The target was a Tox-PL-2 domain-containing protein from Cyanobacteriota, possibly represented here by a single domain.

Target sequence: MIPISIEQIYKLKEIIAKYKNLECVECAQAIQDYLVSQRISGKRLKLYTGSGIGRDSYIYDESVSGDAISINGRHQGIMIIIDGVEMIFDNHHPDGVTRNQWLANLLFYNKLYNGQQFQITEEAF

The starting binder was a 115-residue nanobody: QLQLVESGGGLVQAGGSMRLSCAASRNIADYDMGWHRQAPGKQRELVAKIDRDGPEEADSVKGRFTISRDNTKNTVYLQMNSLKVEDTAVYYCAALNVYYAKFYWGQGTQVTVSS

Residues are numbered sequentially along each chain, without an antibody scheme. The target site combined loop residues (Tyr58, Tyr60, Glu62, Gly66, Asp67, Ala68 and Leu107) with helical ones (Arg55, Tyr109, Leu112 and Tyr113), forming a tyrosine-rich surface with acidic groups and exposed backbone. The nanobody engaged it mainly through CDR3 and nearby framework residues. All structures and outcomes were computed rather than measured. Each mutant was built on and compared with the running best, initially the starting design.

Phe103→Val altered a CDR3 residue that packed against target Tyr60, Leu107 and Leu112 and shared a backbone hydrogen bond with Gly66. The predicted effect on binding was strongly unfavorable. No reliable complex emerged, perhaps because the short, β-branched valine fitted this hydrophobic patch poorly.

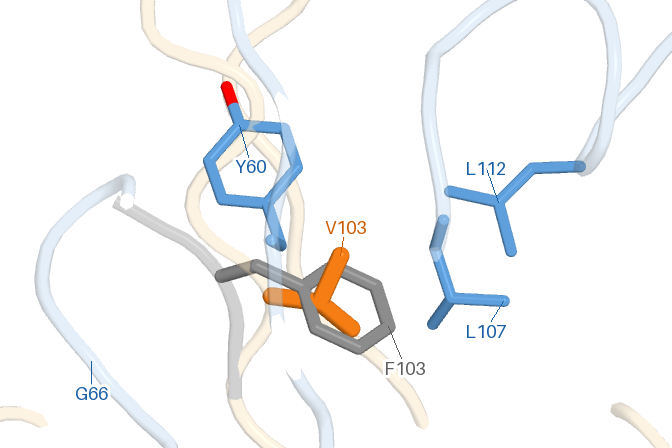
Phe103→Val overlaid on the earlier pose, with the old side chain gray, the new one orange, and target Tyr60, Gly66, Leu107 and Leu112 blue. These views use one predicted model apiece and draw its polar contacts as dashes; the text goes by what most predictions agree on, which may be fewer bonds.

Tyr104→Ala removed a CDR3 ring that rested on target Gly66. Swapping in alanine was predicted to leave a weaker binder. Its placement was uncertain, but a methyl group probably could not cover the exposed glycine backbone as a flat ring did.

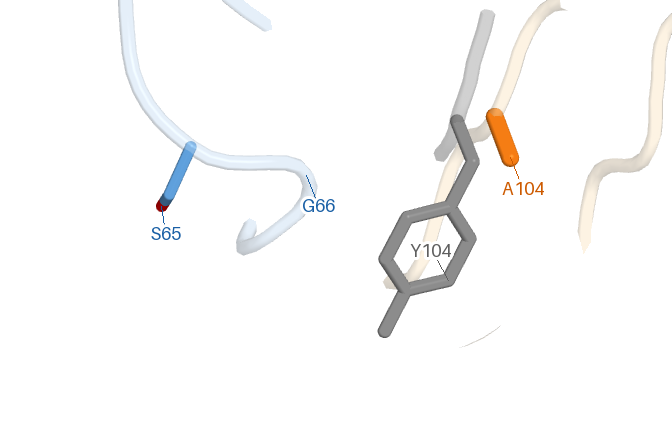
Tyr104→Ala beside target Ser65 and Gly66.

Lys102→His replaced the CDR3 lysine that formed a salt bridge with target Asp67. Were it adopted, the target was expected to be held more weakly. No dependable pose was obtained; histidine, mostly uncharged at neutral pH, presumably gave up the ion pair without compensation.

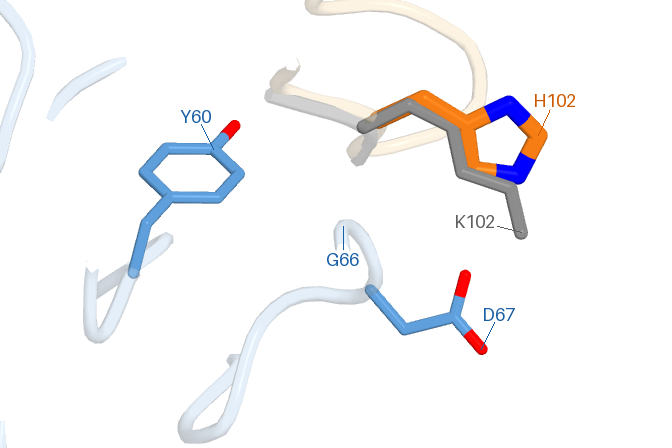
Lys102→His with target Tyr60, Gly66 and Asp67.

Leu96→Tyr enlarged a CDR3 residue lying against target Tyr60 and Tyr109. The computed effect on binding was unfavorable. The binder could not be placed confidently, possibly because another ring crowded the target's tyrosines.

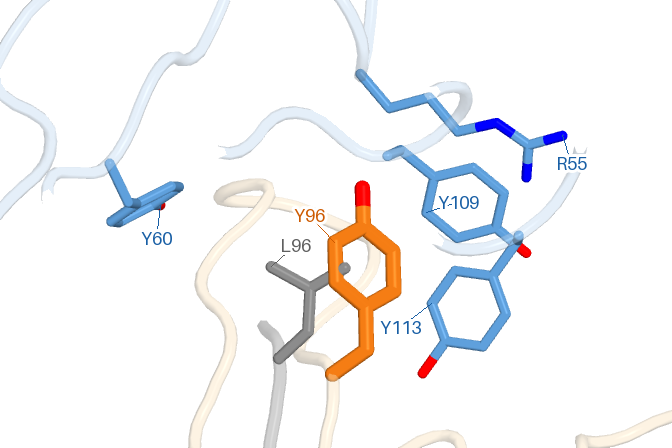
Leu96→Tyr among target Arg55, Tyr60, Tyr109 and Tyr113.

Lys102→Leu + Phe103→Gln changed both the partner of target Asp67 and the ring contacting target Tyr60, Leu107 and Leu112. Introducing the pair gave a much weaker predicted binder, with no trustworthy pose. A polar amide on a hydrophobic patch was a plausible cause, although the two effects were not separated.

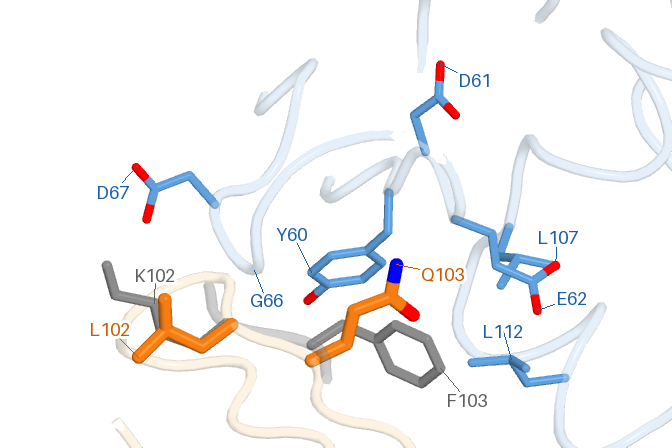
Lys102→Leu + Phe103→Gln near target Tyr60, Asp67, Leu107 and Leu112.

Phe103→Leu put an aliphatic side chain in place of the ring on target Tyr60, Leu107 and Leu112. With this substitution, the target was predicted to be held much more tightly, and the mutant became the running best. Leucine kept the Tyr60 contact and the backbone bond to target Gly66, but not the contacts with the two leucines. Binder Val98 gained packing on target Tyr109, while binder Trp105 lost its hydrogen bond to target Glu62. Leucine may have let CDR3 settle better, though the contacts alone did not explain so large a gain.

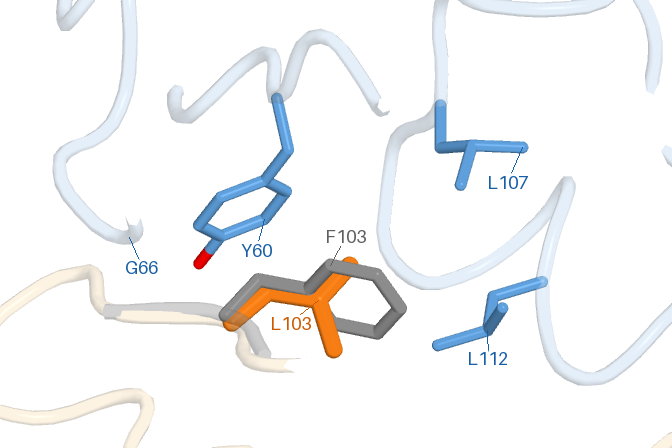
Phe103→Leu with target Tyr60, Gly66, Leu107 and Leu112.

Ala101→Asp added charge where CDR3 touched target Tyr58 and bonded to the backbone of Ala68. The modelled effect on binding was highly unfavorable. Both contacts survived, and binder Tyr100 engaged target Arg55, Tyr58 and Tyr60, but binder Val98 and Tyr104 lost their packing on target Tyr109 and Gly66, respectively. The carboxylate may have been costly to bury and shifted the loop.

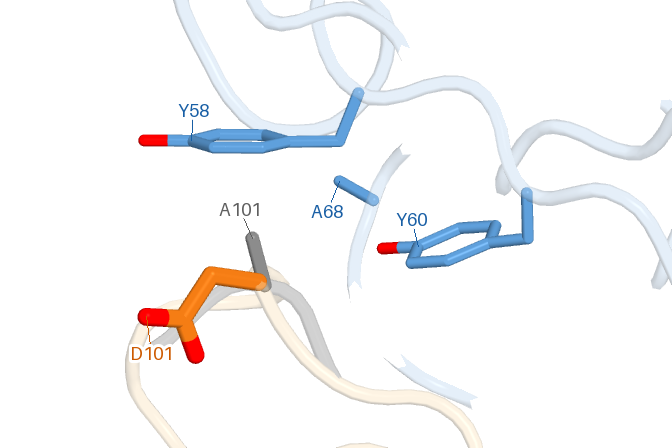
Ala101→Asp beside target Tyr58, Tyr60 and Ala68.

Leu103→Ile moved the branch point of the residue contacting target Tyr60 and Gly66. Swapping in this isomer was predicted to weaken the binder greatly. No reliable pose remained, suggesting that hydrophobicity was insufficient and that branching next to the backbone was poorly tolerated.

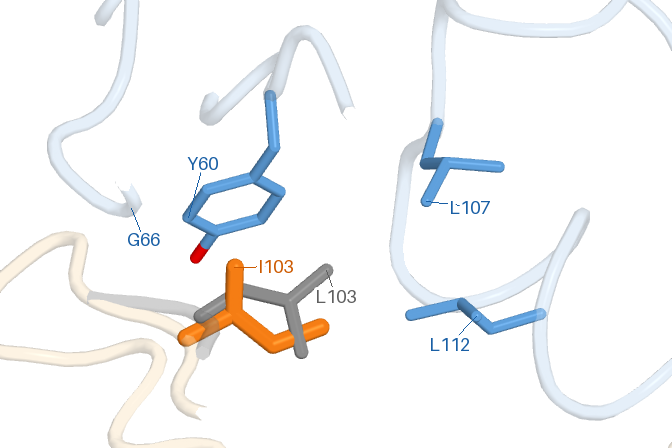
Leu103→Ile with target Tyr60, Gly66, Leu107 and Leu112.

Leu103→Ala cut the side chain lying on target Tyr60 to a methyl group. Had it been adopted, the expected hold on the target would have been far weaker. The complex was poorly defined, probably because alanine could not supply leucine's packing.

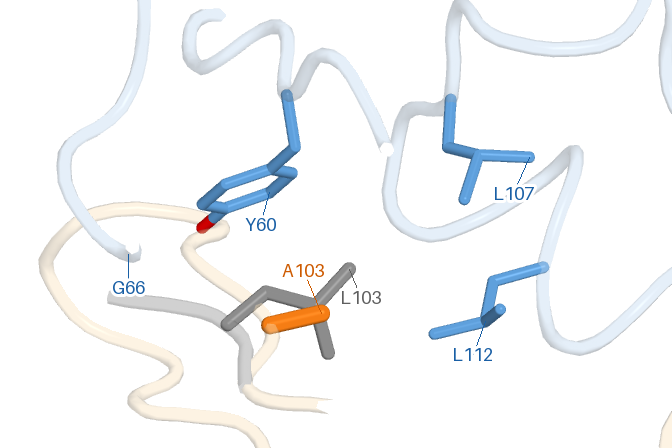
Leu103→Ala overlaid on the earlier pose, with target Tyr60, Gly66, Leu107 and Leu112.

Lys49→Phe + Val98→Thr altered a CDR2 contact with target Tyr113 and a CDR3 contact with target Arg55 and Tyr109. The joint effect on predicted binding was strongly unfavorable. No convincing pose resulted, and added bulk at 49, added polarity at 98, or both could have been responsible.

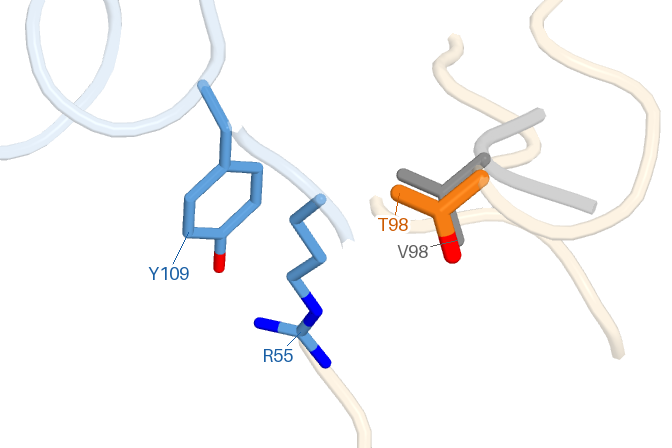
Val98→Thr beside target Arg55 and Tyr109.

Asp32→Ile + Lys102→Thr replaced a CDR1 residue that grazed target Tyr113 and the lysine paired with target Asp67. Together they produced a much stronger predicted binder, which became the running best. Ile32 only brushed target Tyr109 and Tyr113, whereas Thr102 packed against target Gly66 and Asp67. Binder Tyr100 gained packing on target Arg55 and Tyr58 and a backbone hydrogen bond to Tyr60, while binder Val98 and Ala101 lost their packing on target Tyr109 and Tyr58, respectively. The salt bridge was thus dispensable in this setting. Closer loop packing or removal of a charge near the target's rings may have helped, but neither substitution was tested alone.

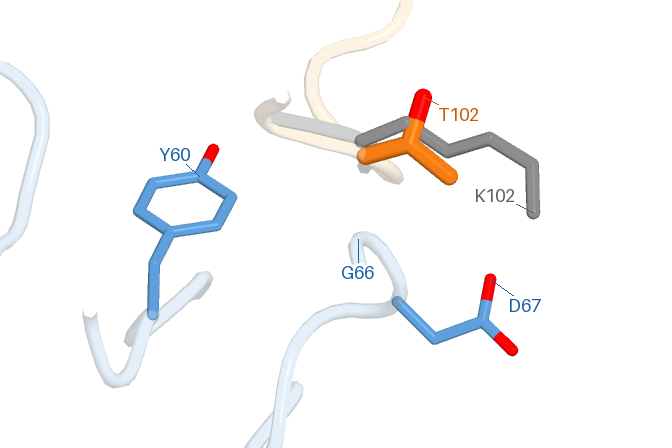
Lys102→Thr with target Tyr60, Gly66 and Asp67.

Tyr104→Thr exchanged the ring over target Gly66 for a small polar group. With threonine in place, the target was expected to be held far more weakly. Thr104 made no persistent contact, and binder Tyr100 lost its interactions with target Arg55, Tyr58 and Tyr60, although binder Ile32 and Val98 gained packing. As with alanine, the result suggested that the ring helped to seat CDR3.

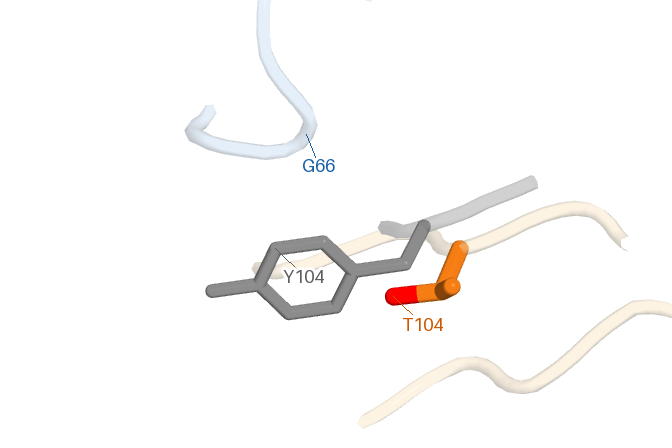
Tyr104→Thr beside target Gly66.

Tyr99→Asp changed a CDR3 residue in only glancing contact with target Tyr58. The predicted effect on binding was favorable, and this mutant became the running best. The contacts were unchanged and offered no explanation, though aspartate may have better suited a position at the edge of the interface.

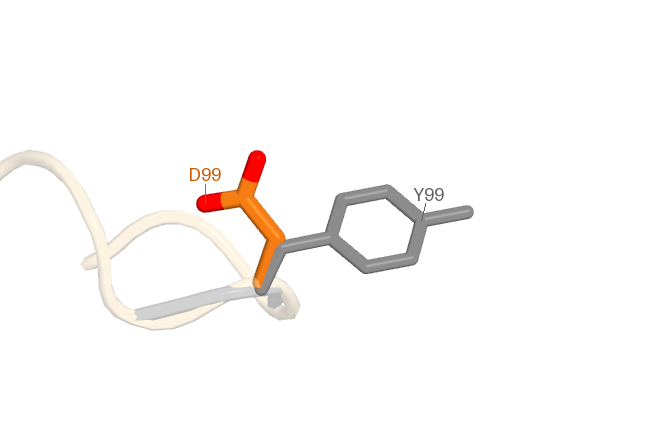
Tyr99→Asp, with no target residue close enough to be drawn.

Leu103→Pro altered the residue that packed on target Tyr60 and bonded to Gly66. Swapping in proline left a far weaker binder in the prediction, without a dependable pose. Proline lacks an amide hydrogen and restricts the backbone, which probably disrupted pairing with the target loop.

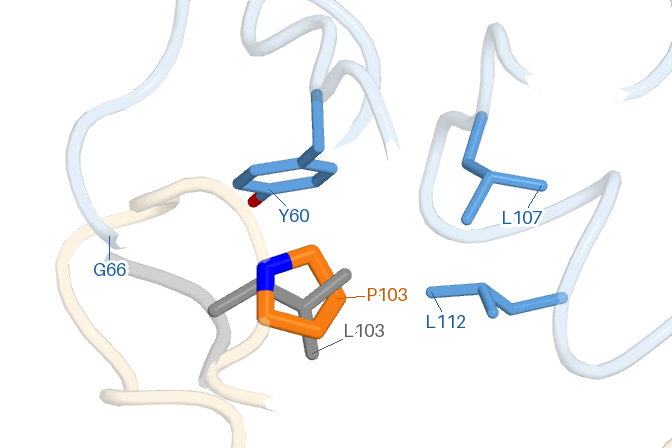
Leu103→Pro overlaid on the earlier pose, with target Tyr60, Gly66, Leu107 and Leu112.

Leu103→Val shortened the same partner of target Tyr60 and Gly66. Were it adopted, the target was predicted to be held much more weakly. Valine touched both residues and kept the backbone bond, but binder Tyr104 lost contact with Gly66. Binder Thr102 traded packing on target Asp67 for a hydrogen bond, and binder His36 reached target Leu112. Consistent with the earlier valine and isoleucine mutants, β-branching may have distorted this stretch of CDR3.

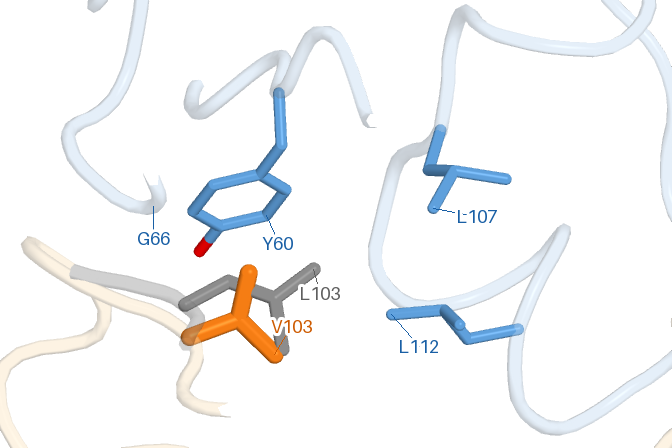
Leu103→Val with target Tyr60, Gly66, Leu107 and Leu112.

Leu96→Ile reshaped a side chain that by then contacted target Tyr60, Tyr109 and Tyr113. The computed effect on binding was unfavorable. Isoleucine retained only Tyr113, which binder His36 also came to touch. Leucine's shape apparently spanned the three rings better.

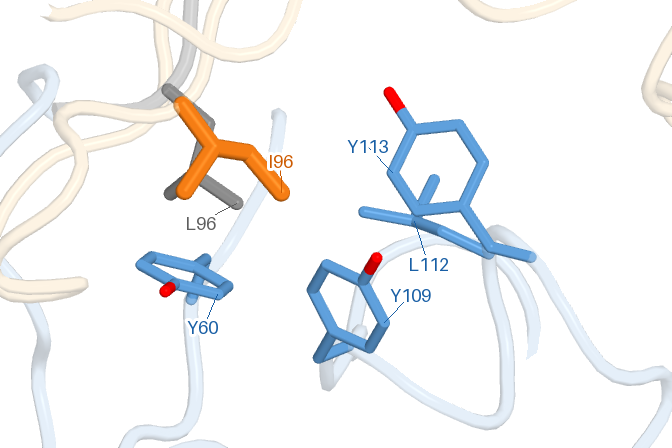
Leu96→Ile among target Tyr60, Tyr109, Leu112 and Tyr113.

Leu96→Arg + Tyr100→Leu replaced the leucine among those three tyrosines and the CDR3 ring lying against target Arg55, Tyr58 and Tyr109. Introducing both was predicted to leave a much weaker binder. No reliable complex was found; charge in a hydrophobic cluster and lost aromatic packing could each have contributed.

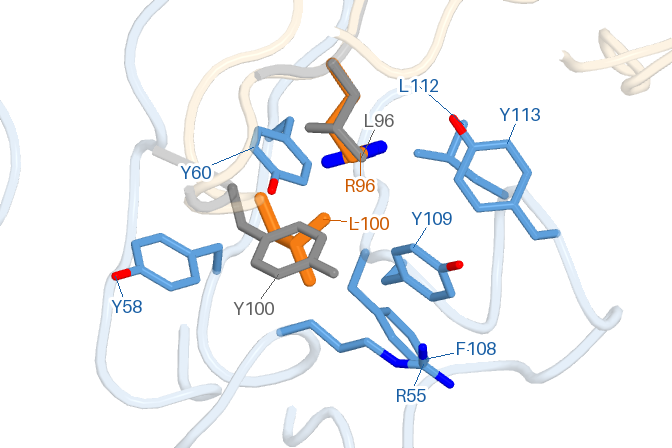
Leu96→Arg + Tyr100→Leu overlaid on the earlier pose, near target Arg55, Tyr58, Tyr60, Tyr109 and Tyr113.

The best design overall carried Asp32→Ile + Tyr99→Asp + Lys102→Thr + Phe103→Leu. Its interface was modelled with confidence, and its predicted binding was far better than that of the starting design.

Final sequence: QLQLVESGGGLVQAGGSMRLSCAASRNIADYIMGWHRQAPGKQRELVAKIDRDGPEEADSVKGRFTISRDNTKNTVYLQMNSLKVEDTAVYYCAALNVDYATLYWGQGTQVTVSS

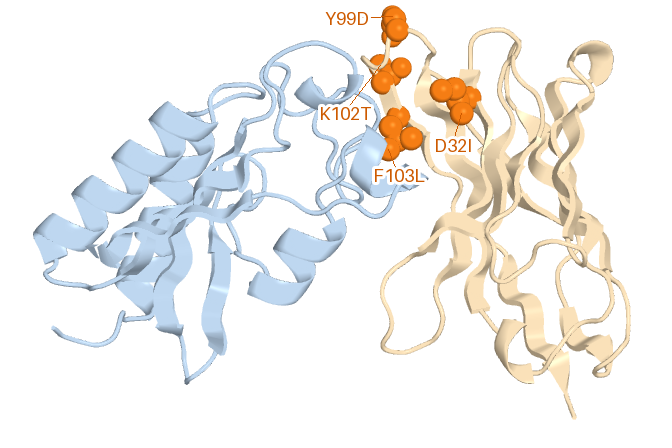
The final complex, with the target pale blue, the binder pale orange and the substituted side chains as orange spheres.

Taken together, the predictions favored a CDR3 that paired its backbone with target Gly66 and Ala68 while fitting side chains against the target's tyrosines. They preferred leucine at binder position 103, against target Tyr60; leucine at 96, spanning target Tyr60, Tyr109 and Tyr113; tyrosine at 104, over target Gly66; and a small, uncharged alanine at 101. Binder Tyr100 covered target Arg55, Tyr58 and Tyr109, although its contribution was not isolated. Ile32 and Thr102 were favored as a pair, and aspartate was favored at peripheral position 99.

The binder's unchanged framework completed the interface: Arg44 formed a salt bridge with target Glu62, Trp105 lay on target Glu62, Leu107 and Leu112, Gln43 touched target Ala104, and Leu46 joined CDR2 Lys49 against target Tyr113. The predictions argued against β-branched residues, alanine or proline at 103, small replacements at 104, tyrosine or isoleucine at 96, histidine at 102 and aspartate at 101.